# Side-chain swaps in a nanobody against a Novosphingobium phage tail protein

The target is a phage tail protein from Novosphingobium, possibly a single domain of it: MAFAGASGKAIYVSQNSPLPVTSNACPAIPLSGTTSANLIAGPYTPIIGRSAILTLSGDWSGMVQLSRSTDGGGTRQPITLGGAPWALFSTNCCESVWDESDAAARLYLEITLTSGTLTYRLSQ

The starting nanobody, numbered sequentially rather than by an antibody scheme: QVQLVESGGGLVQAGGSLRLSCAASGFSISYYNNAWYRQAPGKEREWVAAINSLGRIKKYADSVKGRFTISRDNAKNTVYLQMNSLKPEDTAVYYCYVESEDDYWGQGTQVTVSA

Every structure and outcome here was predicted by computer, and none was measured in an experiment.

## Trial 1: Leu54 to His

Swapping the binder's Leu54 to His was predicted to be strongly deleterious. In CDR2, leucine had rested against the target's Asp99 and Ser101, whereas the variant could not be placed reliably on the target. A flat, polar ring may have been a poor substitute for an aliphatic side chain there.

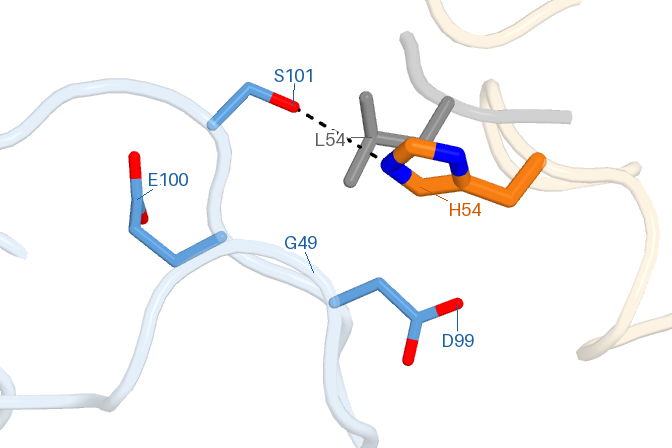
Leu54 to His near target Gly49, Asp99, Glu100 and Ser101, with the old side chain gray, the new one orange and target residues blue. The close-ups each come from a single predicted structure, whose polar contacts are dashed; only those that persist from model to model count as bonds in the text.

## Trial 2: Ile57 to Tyr

Ile57 to Tyr, also in CDR2, ranked better and became the parent. Isoleucine had touched the target's Trp86 and Trp98. Tyrosine kept both, extended to Ser96, Val97 and Asp99, and hydrogen-bonded to Ser96 and the Trp98 backbone. A large ring with a hydroxyl probably suited this mix of aromatic surface and polar groups.

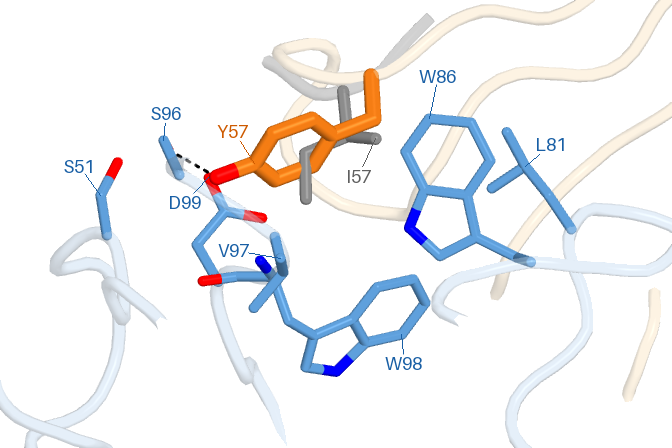
Ile57 to Tyr beside target Trp86, Ser96, Val97, Trp98 and Asp99.

## Trial 3: Arg56 to Lys

With Arg56 to Lys in CDR2, the nanobody was predicted to bind far worse. Lysine retained arginine's hydrogen bond to target Ser51 and its salt bridge with target Asp99, but no longer packed against that aspartate. Hydrogen bonds from binder Asn33 to the target's Thr80 backbone and from binder Asn52 to target Asp99 also disappeared. Charge alone seemed insufficient, so arginine's broad guanidinium group may have mattered.

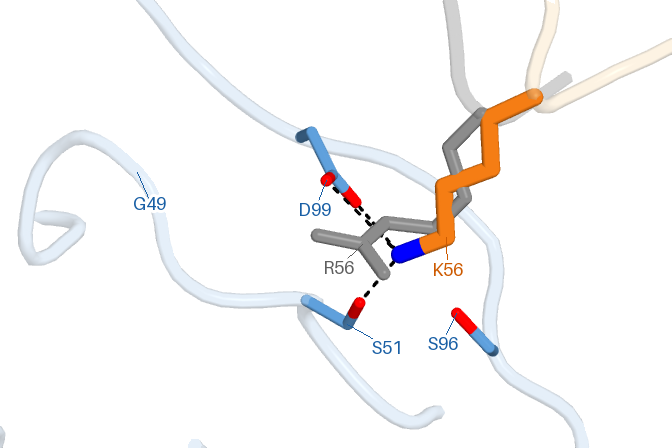
Arg56 to Lys with target Gly49, Ser51, Ser96 and Asp99.

## Trial 4: Tyr97 to Met

The CDR3 swap Tyr97 to Met ranked worse than the parent. Both side chains lay against target Gly82, so the contacts did not explain the drop. Possibly a rigid ring covered the exposed glycine backbone better than a flexible chain.

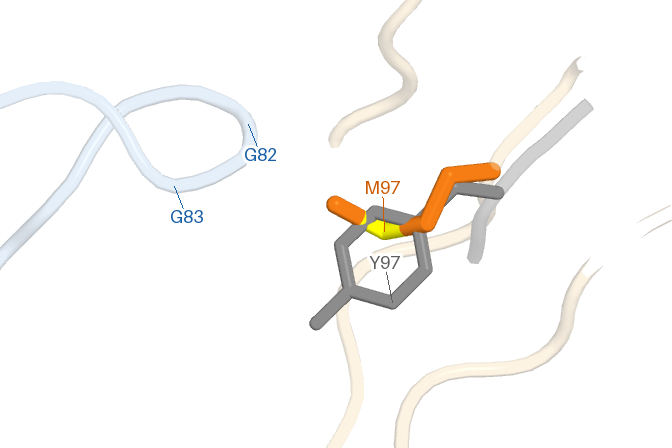
Tyr97 to Met next to target Gly82 and Gly83.

## Trial 5: Asn33 to Asp

Asn33 to Asp, in CDR1, was predicted to be highly deleterious. Asparagine had hydrogen-bonded to the target's Thr80 backbone and leaned on Leu81, while the variant had no dependable binding mode. Aspartate is similar in shape, so the likely trouble was a negative charge beside a hydrophobic residue, or the loss of the amide's donor group.

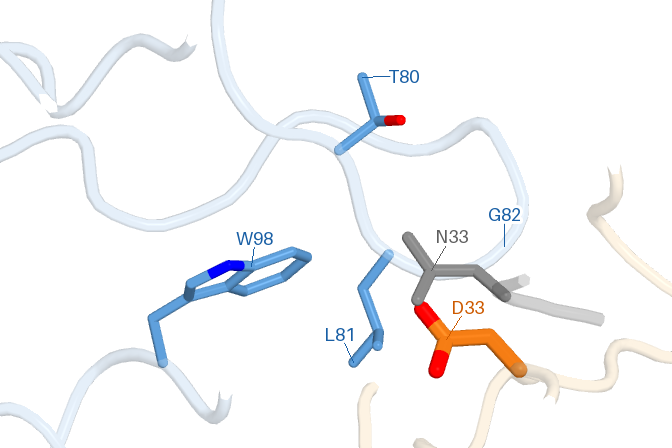
Asn33 to Asp near target Thr80, Leu81, Gly82 and Trp98.

## Trial 6: Arg56 to Leu

Changing Arg56 to Leu gave a design that ranked far worse. No convincing complex emerged. Leucine could supply neither the salt bridge with target Asp99 nor the hydrogen bond to target Ser51, which suggested that hydrophobic contact could not replace arginine's polar interactions.

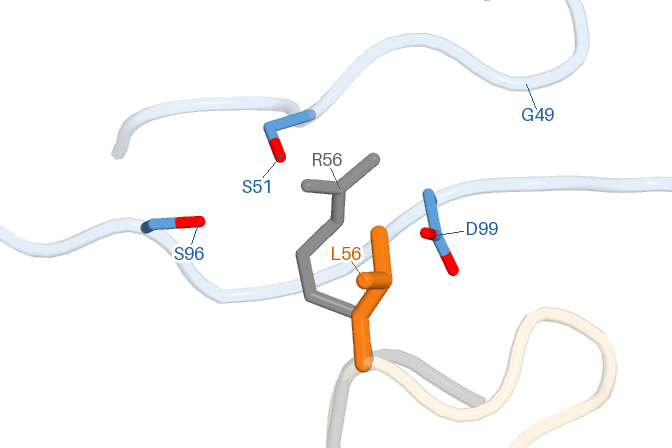
Arg56 to Leu, laid onto the parent's pose, with target Gly49, Ser51, Ser96 and Asp99.

## Trial 7: Asn52 to Arg

The nanobody carrying Asn52 to Arg was predicted to bind much worse. This CDR2 asparagine had sat against target Trp98 and hydrogen-bonded to target Asp99. Arginine could in principle pair with that aspartate, but the variant's placement was uncertain, perhaps because the long side chain had too little room.

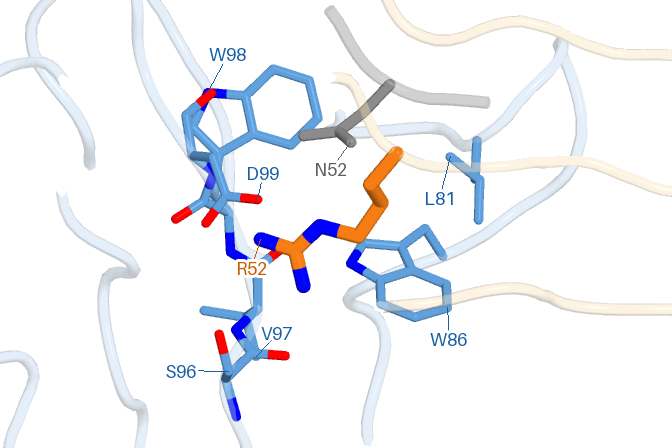
Asn52 to Arg among target Leu81, Trp86, Trp98 and Asp99.

## Trial 8: Arg56 to Tyr

Arg56 to Tyr ranked far below the parent. Arginine's links to target Ser51 and Asp99 gave way to a model with no trustworthy interface. Tyrosine offers a flat surface and a hydrogen-bonding group but no positive charge, so this site appeared to need charge and shape together.

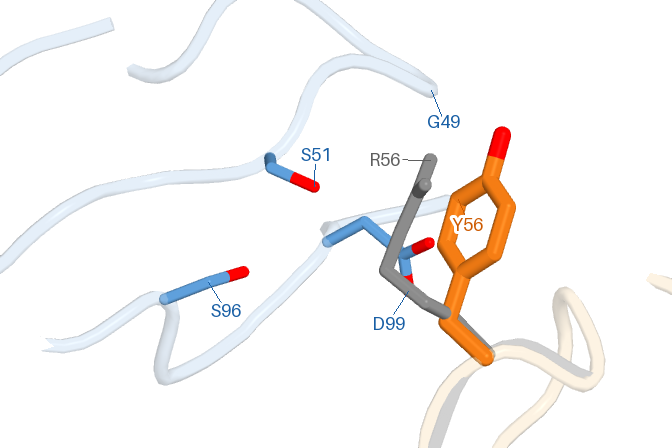
Arg56 to Tyr, overlaid on the parent's pose, near target Gly49, Ser51, Ser96 and Asp99.

## Trial 9: Ser53 to Leu

Ser53 to Leu in CDR2 was predicted to be beneficial and was carried forward. Serine's hydrogen bond to target Ser101 was replaced by leucine packing against target Asp99. Elsewhere, binder Tyr57 gained a hydrogen bond to the target's Val97 backbone, and binder Asn33 lost its bond to the Thr80 backbone. Added surface contact and a better-seated Tyr57 plausibly outweighed the losses.

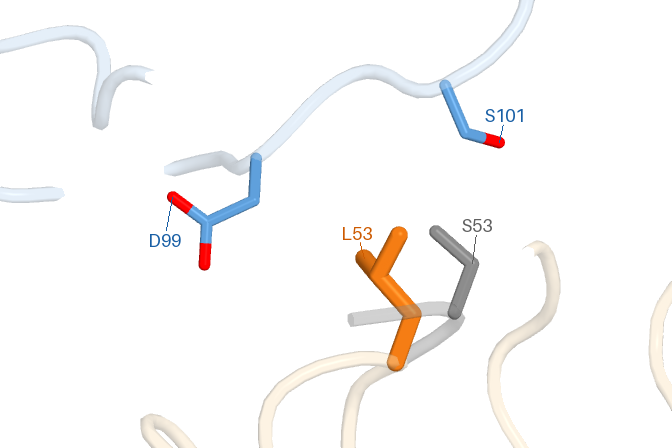
Ser53 to Leu beside target Asp99 and Ser101.

## Trial 10: Tyr57 to Val

Predicted binding was far worse after the swap of Tyr57 to Val. Tyrosine had covered the target's Trp86 and Ser96 through Trp98, hydrogen-bonding to Ser51, Ser96 and the backbone of Val97 and Trp98. The valine variant could not be docked with confidence. As with the original isoleucine, a branched aliphatic side chain presumably lacked the reach and hydroxyl this patch rewarded.

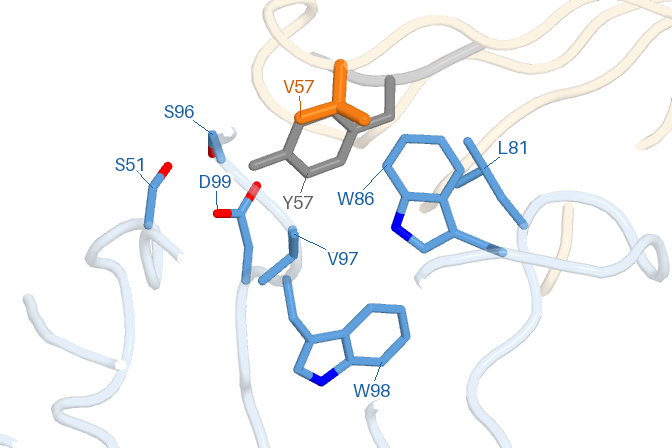
Tyr57 to Val with target Ser51, Trp86, Ser96, Val97 and Trp98.

## Trial 11: Asn33 to Leu

Asn33 to Leu ranked much worse. In this parent, asparagine only touched target Leu81, so a hydrophobic replacement might have looked reasonable, yet no reliable complex was predicted. The contacts left this unexplained, though the small, flat amide may have fitted where leucine's methyl groups did not.

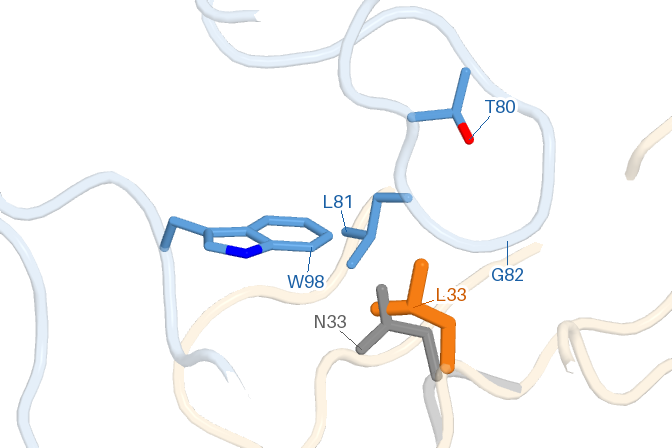
Asn33 to Leu, placed on the parent's pose, near target Thr80, Leu81, Gly82 and Trp98.

## Trial 12: Glu99 to Asn

The binder's CDR3 swap Glu99 to Asn was predicted to be severely deleterious. Glutamate had nestled against the target's Thr80 and Gly82, hydrogen-bonding to Thr80 and the backbone of Gly82 and Gly83. The variant found no well-defined position on the target. Being shorter and neutral, asparagine probably could not reproduce that network.

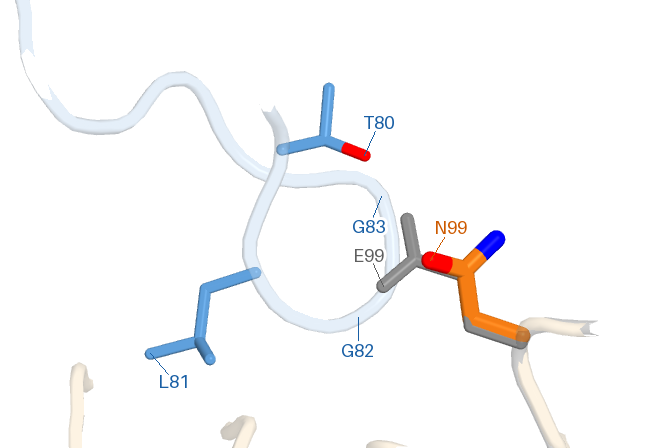
Binder Glu99 to Asn, laid onto the parent's pose, with target Thr80, Leu81, Gly82 and Gly83.

## Trial 13: Glu99 to Asp

Binder Glu99 to Asp ranked far worse. Aspartate kept the packing and backbone hydrogen bond at target Gly82 but lost Thr80 and Gly83. Since the charge was unchanged, glutamate's extra methylene seemed necessary for spanning this loop.

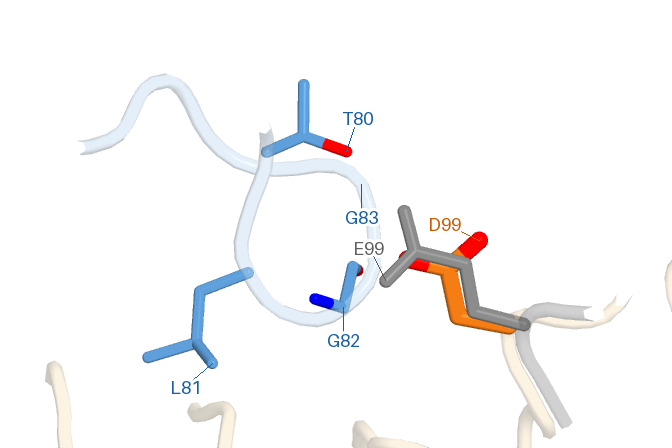
Binder Glu99 to Asp beside target Thr80, Leu81, Gly82 and Gly83.

## Trial 14: Asn33 to Val

With Asn33 to Val, the design was predicted to bind much worse. Valine still touched target Leu81, but binder Arg56 lost its packing against target Ser51, and binder Glu99 its packing against target Thr80. The branched side chain may have shifted the wider interface. Neither charged nor hydrophobic replacements had matched the neutral amide.

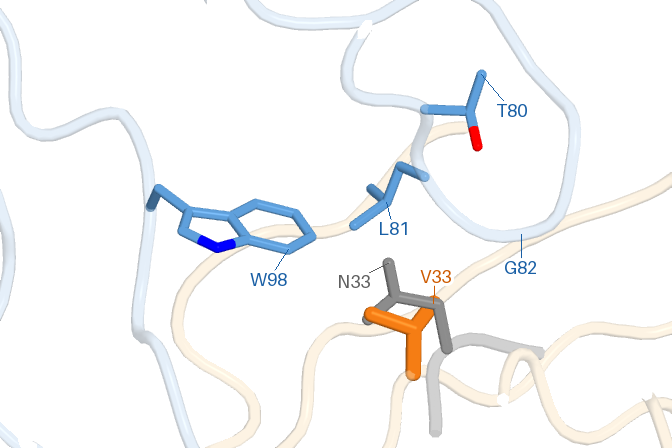
Asn33 to Val near target Thr80, Leu81, Gly82 and Trp98.

## Trial 15: Asn52 to Ser

Asn52 to Ser ranked better, making this variant the parent. Asparagine's hydrogen bond to target Asp99 was gone, and serine only grazed target Leu81 and Asp99, so direct contacts did not account for the gain. Together with the arginine result, this suggested a tight spot where a smaller residue let its neighbors settle.

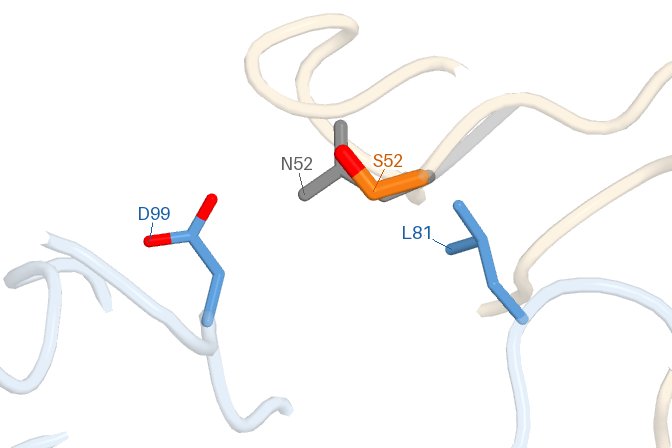
Asn52 to Ser with target Leu81 and Asp99.

## Trial 16: Ala35 to Glu

Ala35 to Glu, in CDR1, was predicted to be strongly deleterious. Alanine's methyl group had sat against target Gly82, and with glutamate the modelled complex became unreliable. A longer, charged side chain likely crowded this close approach to the target's backbone.

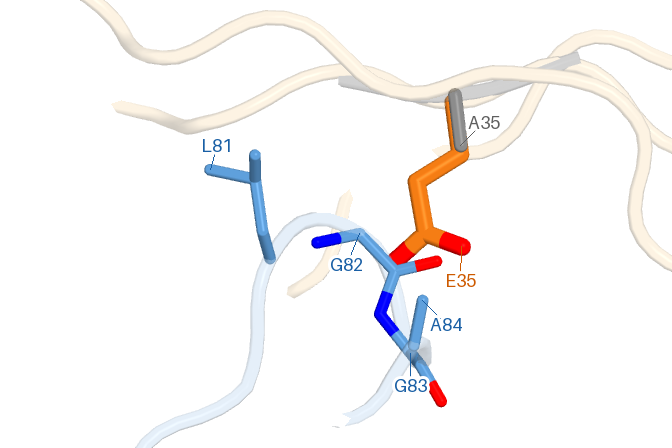
Ala35 to Glu, overlaid on the parent's pose, near target Leu81, Gly82, Gly83 and Ala84.

## Trial 17: Arg56 to Lys

Arg56 to Lys, now in the parent carrying Ser52 and Leu53, ranked far worse. Arginine had packed against target Ser51 and Asp99 and formed a salt bridge with the latter. Lysine instead hydrogen-bonded to target Ser51 and Ser96, leaving the aspartate. It had therefore fared poorly both with and without the salt bridge, again pointing to the guanidinium group.

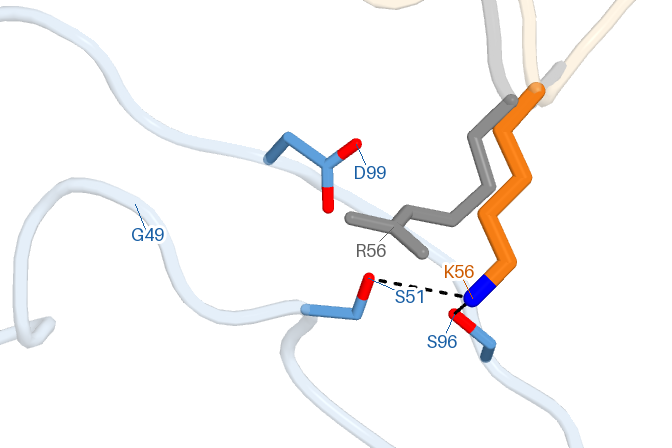
Arg56 to Lys in the updated parent, with target Gly49, Ser51, Ser96 and Asp99.

## The overall best design

The best design combined Ile57 to Tyr, Ser53 to Leu and Asn52 to Ser, all in CDR2. It ranked far better than the starting nanobody, and its interface was predicted with confidence.

Final sequence: QVQLVESGGGLVQAGGSLRLSCAASGFSISYYNNAWYRQAPGKEREWVAAISLLGRYKKYADSVKGRFTISRDNAKNTVYLQMNSLKPEDTAVYYCYVESEDDYWGQGTQVTVSA

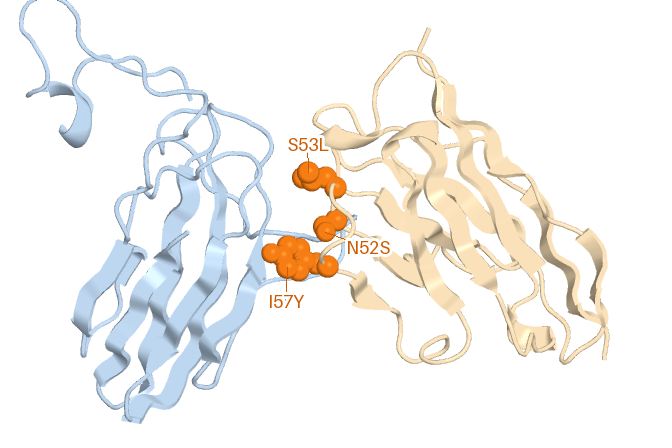
The whole final complex, with the target pale blue, the binder pale orange and the side chains that differ from the start as orange spheres.

## What this target wants from a binder

Around the target's Trp86 and its Ser96 to Ser101 stretch, the predictions favored a CDR2 with tyrosine at 57 for aromatic packing and hydrogen bonds, and arginine at 56 to pair with target Asp99. They also favored leucines at 53 and 54 covering that aspartate, and a small serine at 52.

Along the target's Thr80 to Gly83 loop, they favored binder Glu99 for its reach, Tyr97 for its ring, Asn33 for its neutral amide and Ala35 for its small size. Binder Tyr31, Tyr37, Trp47, Ala50 and Lys59 also contacted the target in the final model, but were never varied.

The predictions argued against long, charged residues at binder positions 35 and 52, shorter ones at 57 and 99, histidine at 54, and acidic or aliphatic ones at 33. Even conservative swaps deserved caution, since Arg56 to Lys, Glu99 to Asp and Asn33 to Asp all carried large predicted costs.